Engineer: The target is a DUF1667 domain-containing protein.

Target sequence: MTEVKELTCISCPLGCGLTVTLEGKEVVKVEGNTCPKGKAYGEKEVTDPTRIVTSSVRVKGGILPVVSVKTASDIPKGKIAECSRALKAVELQAPVQIGEVVLKNVCNTGVDMIATRNVRAKTS

Starting minibinder: SSALMDVLNEFEPSSREDKRDLFLFFADMAADELPEKRADKFLDKKEVAERHFRRGEYGEVGKVLRKAYGDDDEEFDKLLERFLEKLLQ

Co-folded model of the target and the binder:
């Protein structure tokens, strides 16, 4: 069974539009890439899509009202929306330390969400 | 520069890293308002926009996100207004 999938390459700032052709479970070709990284991305994306998720959450009492967070490692792409929803309820209390676990085992992925910056508390 | 970057430049913390944190918050807020299929595509473009941000190509950040959000510039501008309201409280 031949399937055609359309993707955006995220391997570089160009953001190439890719067309991936599959026969059954096997990738037959990748088109639209401008470099070899785009081809490799297209092949992996249709067979095992994973991501490091970068996001930001609210911080109470900090010199900045938000702080960036990320998954400590890749998680399945199908879990990203659920992860994003889980992060909506998060509000950290300043100070925030880089590496602080924000959510443990996010969405049953086995992967923690961690803060990627310090945010100092407001003094006044 | 884009409207998004103009908004980010208005905040008192103004380091490049501070603007990145605000941009990521905005991007996730935007993705949350989209249907799941469009949100998935938007989140891929968010990563492209983040690469532009790291390269200092700030006009491209706004362009990528606006295009990915949809064809209606008015709805994107309303999103920016809600973003500011949420942060300023």
């Amino acid at each position: 069974m031949t399937e055609v999938k359309e993707l955006t390459c995220i391997s570089c700032p160009l953001g190439c539009g890719l067309t991936v052709t599959l026969e059954g479970k096997e990738v037959v070709k990748v088109e639209g890439n401008t470099c070899p990284k785009g081809k490799a991305y297209g092949e992996k994306e249709v067979t095992d899509p994973t991501r490091i998720v970068t996001s930001s959450v609210r911080v109470k009492g900090g010199i900045l009202p938000v702080v960036s967070v990320k998954t400590a490692s890749d998680i399945p792409k199908g879990k990203i929306a659920e992860c994003s929803r889980a992060l909506k309820a998060v509000e950290l209390q300043a100070p925030v330390q880089i590496g602080e676990v924000v959510l443990k085992n996010v969405c049953n992925t086995g992967v923690d969400m961690i803060a990627t910056r310090n945010v100092r508390a407001k003094t006044s | 520069s884009s409207a998004l970057m103009d908004v980010l430049n208005e905040f008192e913390p103004s380091s490049r890293e501070d603007k990145r944190d605000l941009f990521l918050f905005f991007a996730d807020m935007a993705a949350d308002e989209l249907p799941e299929k469009r949100a998935d595509k938007f989140l891929d473009k968010k990563e492209v926009a983040e690469r532009h941000f790291r390269r200092g190509e700030y006009g491209e950040v706004g362009k990528v996100l606006r295009k990915a959000y949809g064809d209606d510039d008015e709805e994107f501008d309303k999103l920016l207004e809600r973003f500011l309201e949420k942060l300023l409280q």

Analyst: Every structure and binding outcome here is a computed prediction, not an experimental measurement.

Engineer: How does H52Y, in the binder's third helix, change affinity for the target?

Analyst: Predicted affinity stays about the same. Histidine has no steady contact, while tyrosine rests against target P13 and hydrogen-bonds to its backbone. The added contacts bring no clear benefit, so the starting sequence remains the working design.

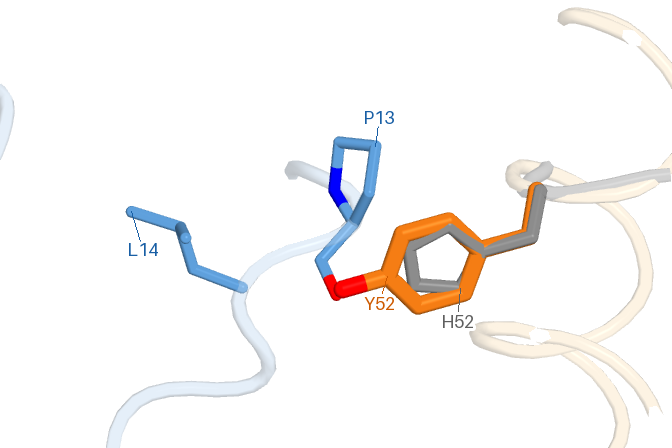
H52Y near target P13 and L14, with the old side chain gray, the new one orange and target residues blue. The close-ups each come from a single predicted structure, whose polar contacts are dashed; the discussion ignores those that don't recur across predictions.

Engineer: Is D28N, in helix 2, an upgrade or a downgrade?

Analyst: A sideways move, by prediction. Aspartate hydrogen-bonds to target S55, whereas asparagine touches and hydrogen-bonds to target S84. One interaction seems to replace the other, and D28 stays.

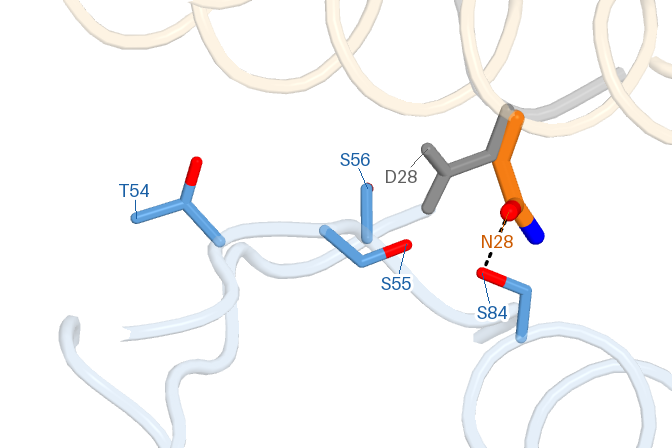
D28N with target T54, S55, S56 and S84.

Engineer: Suppose the binder carries R51H in helix 3. Does it bind more poorly?

Analyst: No, it is predicted to bind better. Arginine only grazes target I10. Histidine hydrogen-bonds to the backbone of target I10, S11 and C12 and nestles against S11, C12 and P13. A compact polar ring probably suits this loop's exposed backbone. R51H enters the working design.

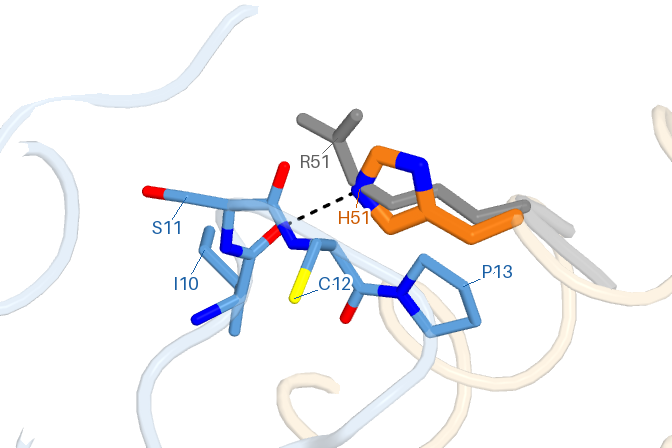
Binder R51H beside target I10, S11, C12 and P13.

Engineer: Do D18E and D21E together, both in helix 2, make a better or a worse binder?

Analyst: A worse one, as modelled. Both glutamates keep the salt bridges to target R117, and position 18 still touches target L64. Position 21, however, loses its hydrogen bonds to target S56 and S68 and its contact with V67. Extra length there may spoil the fit, though this round cannot separate the substitutions. Neither is kept.

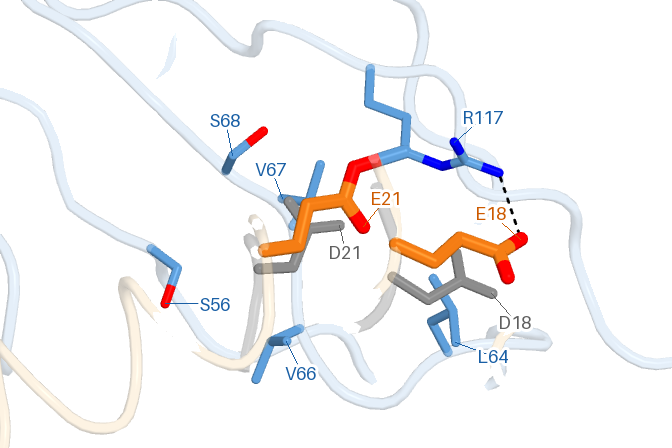
D18E and D21E with target S56, L64, V67, S68 and R117.

Engineer: Is the D44A variant, altered in helix 3, predicted to be the better binder?

Analyst: No, it is predicted to be far worse. Aspartate lies against target I10 and forms salt bridges with the target's R51 and K77, while alanine merely brushes target T8 and I10. Those charge pairs apparently outweigh any repulsion from nearby target E45. D44 stays.

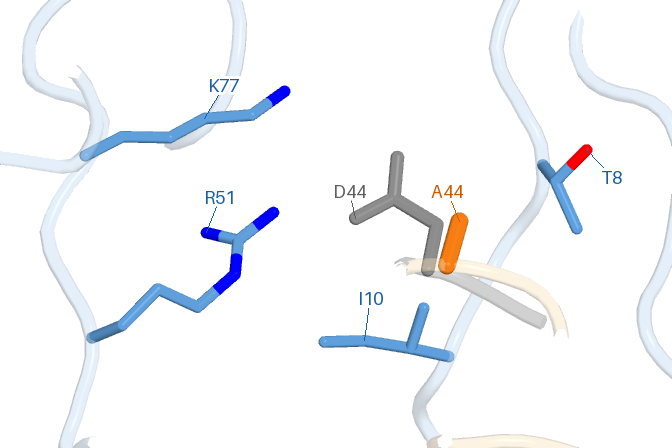
D44A with target T8, I10, R51 and K77.

Engineer: Is complex formation favoured or disfavoured by V48W in helix 3?

Analyst: Favoured, in the prediction. Valine touches target I10, P13 and G15; tryptophan keeps I10 and G15 and exchanges P13 for T8. Elsewhere, binder V7 gains contact with target R58 and V66, and binder E10 pairs with R58, while some helix 2 contacts go. The benefit may therefore be partly indirect. V48W is carried forward.

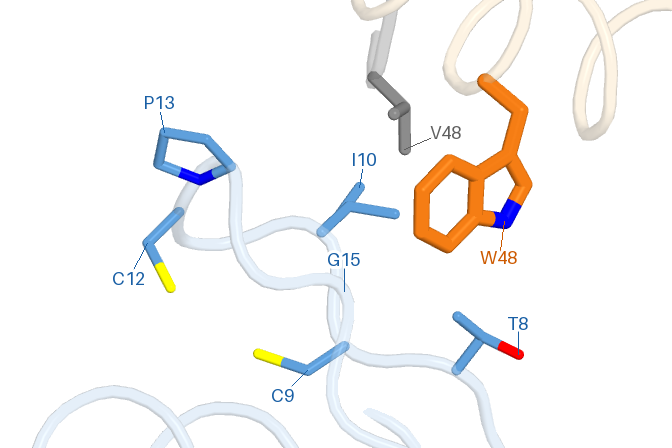
V48W with target T8, I10, P13 and G15.

Engineer: How does L24M, in helix 2, change affinity?

Analyst: It lowers predicted affinity sharply. Leucine covers target strand residues T54, S55 and S56, and methionine reaches only the first two. Branched leucine may fit the strand more snugly, but that small contact change hardly explains so large a drop. L24 stays.

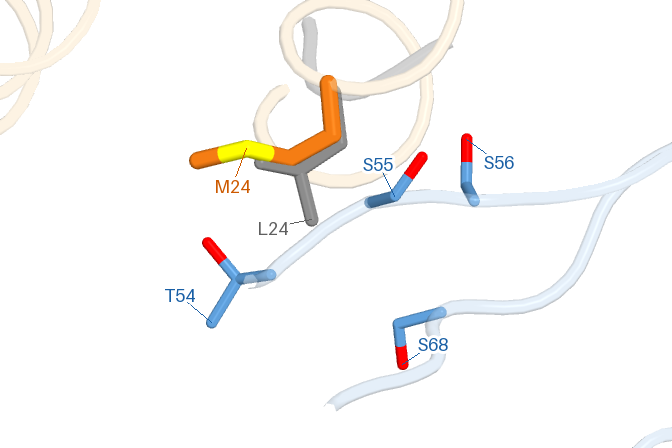
L24M with target T54, S55, S56 and S68.

Engineer: Is D21H, on the same helix, an upgrade or a downgrade?

Analyst: A large predicted downgrade. D21 sits against target V67 and S68, hydrogen-bonds to S56 and S68, and pairs with R117. The histidine variant cannot be placed reliably, so its contacts are unknown. The ring may be too bulky here, and it is dropped.

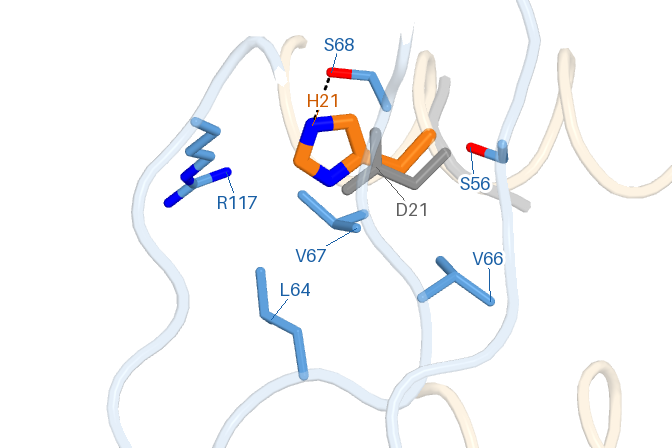
D21H with target S56, V66, V67, S68 and R117.

Engineer: Suppose D21S in helix 2 comes with H51L in helix 3. Is the binder poorer?

Analyst: Yes, it is expected to be poorer. Serine retains hydrogen bonds to target S56 and the S68 backbone but loses the R117 salt bridge. Leucine touches target C12 and P13, yet its side chain cannot replace histidine's hydrogen bond to the I10 backbone. Either loss could matter, and the working design is unchanged.

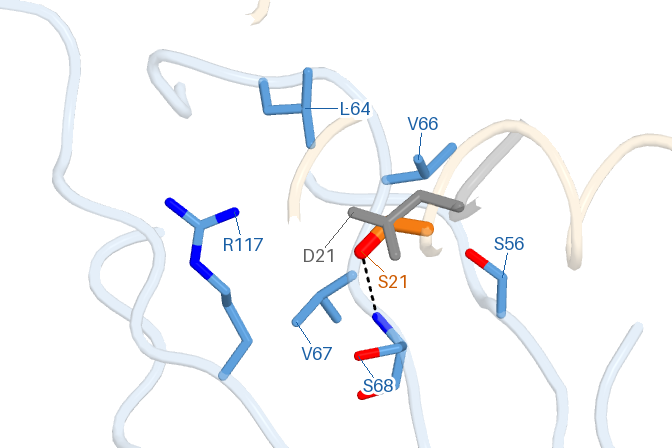
D21S with target S56, V66, V67, S68 and R117.

Engineer: Does pairing D21A in helix 2 with W48I in helix 3 give a better or a worse binder?

Analyst: A better one, by prediction. Alanine gives up the hydrogen bonds to target S68 and the R117 salt bridge, but keeps its backbone bond to S56 and fits against V66, V67 and S68. Isoleucine holds target I10 and G15 and trades T8 for P13. Binder D44 also regains a salt bridge to the target's R51. Compact nonpolar groups may suit both sites, though neither substitution can take the credit alone. Both are kept.

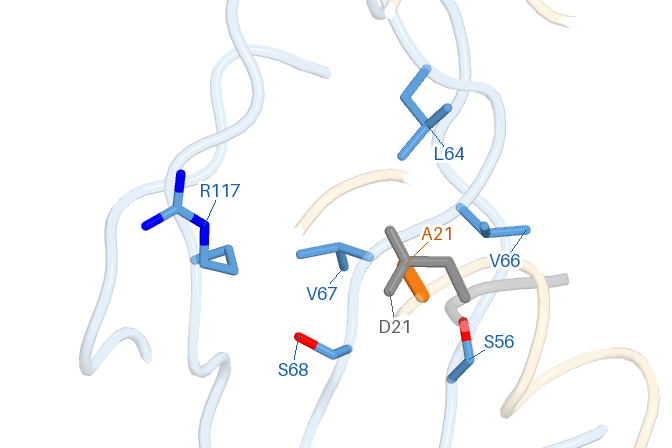
D21A with target S56, V66, V67, S68 and R117.

Engineer: Is the D18N variant, in helix 2, predicted to bind better?

Analyst: No, it is predicted to be comparable. Aspartate and asparagine both lean on target L64, suggesting that the charge matters little in this setting. D18 stays.

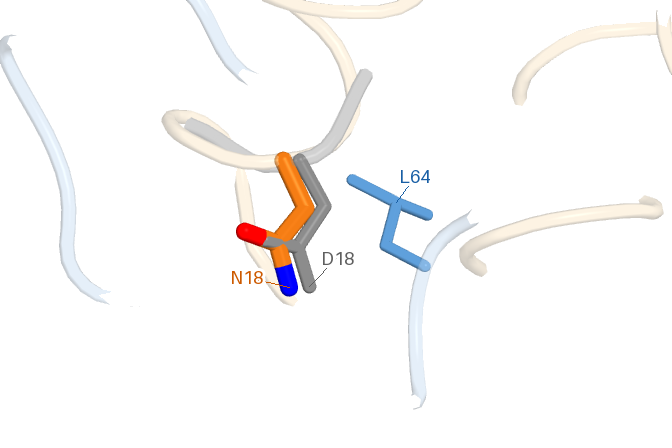
D18N beside target L64.

Engineer: Does L43Y, in helix 3, favour or disfavour the complex?

Analyst: It favours the modelled complex. Leucine scarcely reaches target I80, whereas tyrosine lies against both I80 and A81 on a target helix. The longer aromatic side chain plausibly fills a gap. L43Y joins the working design.

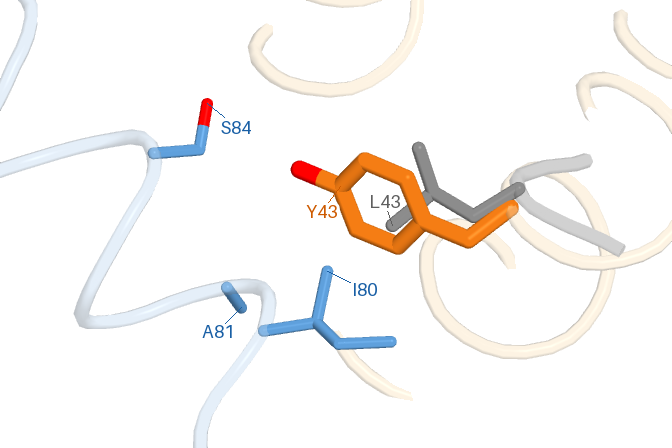
L43Y with target I80, A81 and S84.

Engineer: How do D28P in helix 2 and E47Q in helix 3 together change affinity?

Analyst: Computed affinity falls steeply. Proline loses aspartate's hydrogen bond to target S55 and only skims the strand. Glutamine keeps glutamate's contact with target I10, adds the target's R51 and I52, and hydrogen-bonds to the I52 backbone. Proline tends to disrupt helices, making it the likelier cause, but its effect is not isolated. Both are dropped.

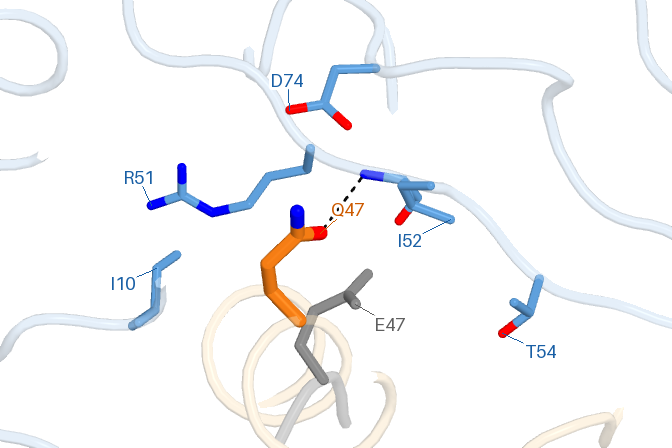
E47Q with target I10, R51, I52, T54 and D74.

Engineer: Is F25Q, in helix 2, an upgrade or a downgrade?

Analyst: A large downgrade in predicted binding. Phenylalanine spans target S56, R58 and V66. Glutamine hydrogen-bonds to S56 and still touches V66, but loses R58, and binder V7 and E10 lose contacts too. Polar bonds seem a poor replacement for the broad ring, so F25 stays.

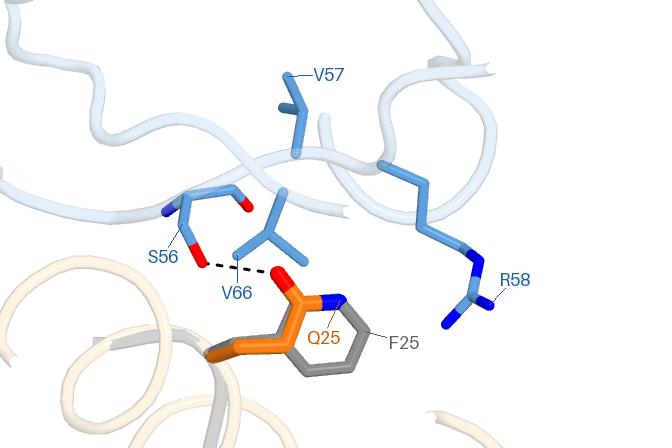
F25Q with target S56, V57, R58 and V66.

Engineer: Suppose helix 3 carries Y43L and H51R. Is this a poorer binder?

Analyst: Yes, as predicted. Leucine loses tyrosine's hold on target I80 and A81, retaining only a faint touch on I80. Arginine now lies along target I10 through P13 but lacks histidine's hydrogen bond to the C12 backbone. This agrees with the earlier single substitutions, without showing each reversal's share. Y43 and H51 stay.

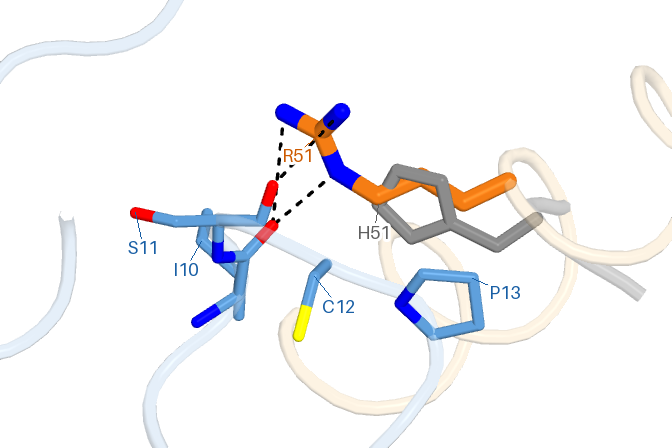
H51R with target I10, S11, C12 and P13.

Engineer: Does L24R, in helix 2, make the binder better or worse?

Analyst: Worse, in the prediction. Arginine touches target T54 and S55 just as leucine does, with no salt bridge to offset its charge, and binder V7 and E10 lose their contacts. Taken with the methionine round, this suggests a preference for leucine's particular shape. L24 stays.

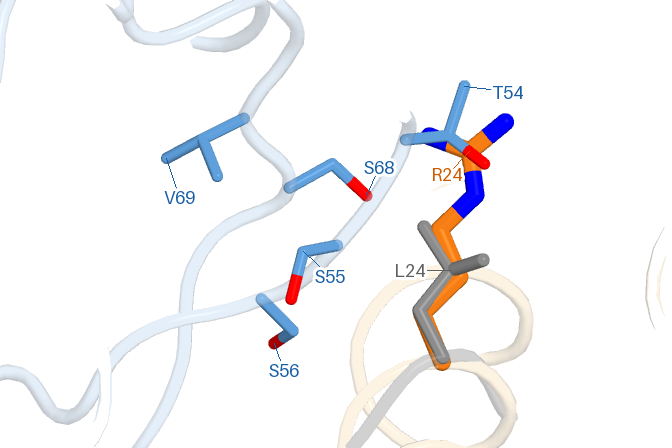
L24R with target T54, S55, S56, S68 and V69.

Engineer: Is the H52M variant, in helix 3, predicted to be the better binder?

Analyst: No, predicted binding is similar. In the current working design, H52 touches target P13 and hydrogen-bonds to its backbone. Methionine keeps only the touch, while contacts elsewhere are both gained and lost. The position appears tolerant, as it does with tyrosine. H52 stays.

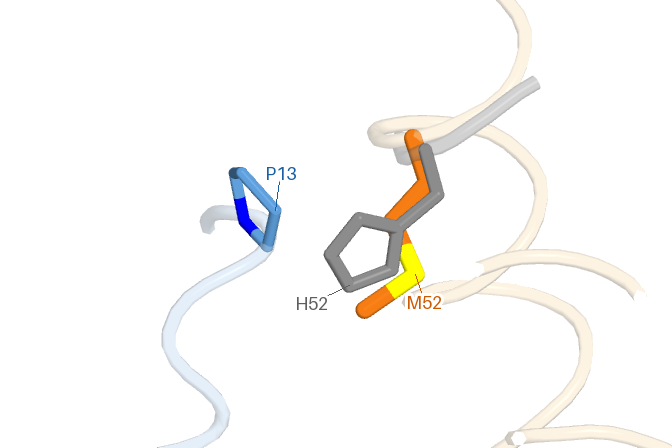
H52M beside target P13.

Engineer: Is complex formation favoured or disfavoured by A21T in helix 2?

Analyst: Disfavoured, as modelled. Threonine still meets target V66, V67 and S68, but the backbone hydrogen bond to target S56 disappears. Its branched side chain may hold the helix off the strand. A21 stays.

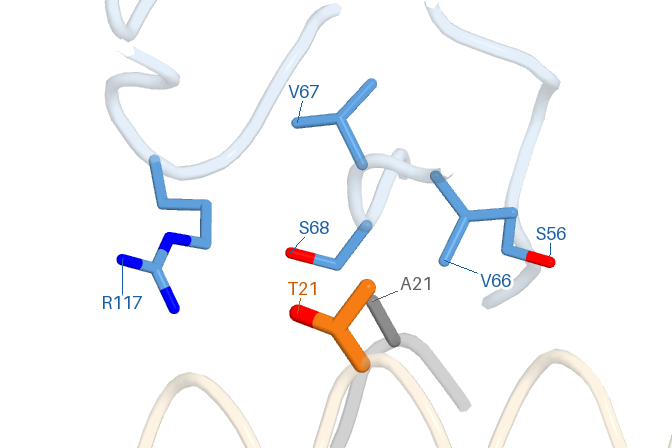
A21T with target S56, V66, V67, S68 and R117.

Engineer: How does H51W, in helix 3, change affinity?

Analyst: It greatly lowers predicted affinity. Histidine hydrogen-bonds along the backbone of target I10, S11 and C12, while the tryptophan variant has no dependable bound arrangement to inspect. Its rigid double ring may not fit against the loop. H51 stays.

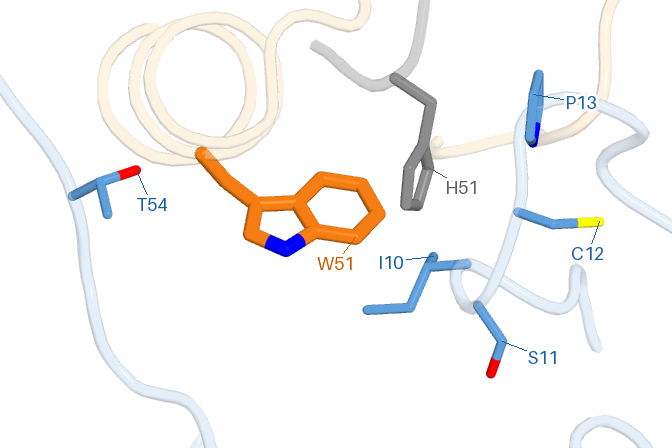
H51W, with the variant laid onto the earlier design's pose, near target I10, S11, C12, P13 and T54.

Engineer: Which design is best overall?

Analyst: The working design from the L43Y round. It differs from the start by D21A, L43Y, V48I and R51H, is predicted to bind far better, and has a confidently modelled interface.

Final sequence: SSALMDVLNEFEPSSREDKRALFLFFADMAADELPEKRADKFYDKKEIAEHHFRRGEYGEVGKVLRKAYGDDDEEFDKLLERFLEKLLQ

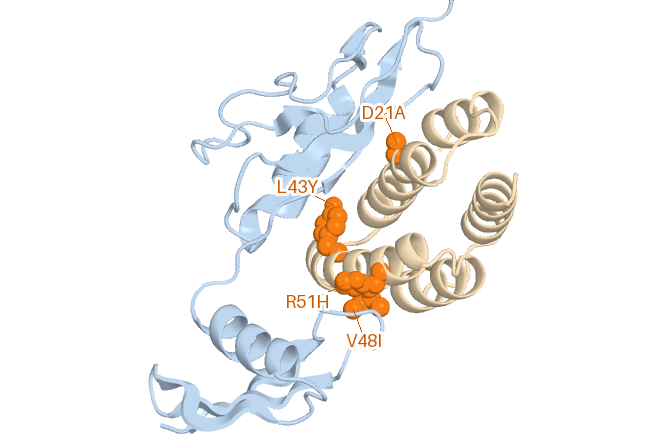
The final complex, with the target pale blue, the binder pale orange and side chains that differ from the start as orange spheres.

Engineer: What does this target want from a binder?

Analyst: The predictions favour close fits along two binder helices. Helix 2 lies on the target strands carrying T54 to R58 and V66 to S68. It does best with leucine at 24, an aromatic ring at 25, and a compact residue at 21 that preserves the backbone hydrogen bond to target S56. Alanine serves there, although its gain comes jointly with isoleucine at 48.

On helix 3, the predictions favour tyrosine at 43 against target I80 and A81, aspartate at 44 pairing with target R51 and K77, a hydrophobic residue at 48 over target I10 and G15, and histidine at 51 bonding to the target loop from I10 to C12.

They argue against bulky or branched residues at binder position 21, methionine or arginine at 24, glutamine at 25, alanine at 44, tryptophan at 51 and probably proline at 28. Asparagine at 18 or 28 and tyrosine or methionine at 52 change little. Added hydrogen bonds alone do not assure better predicted binding; the side chain's shape also seems to need to suit its site.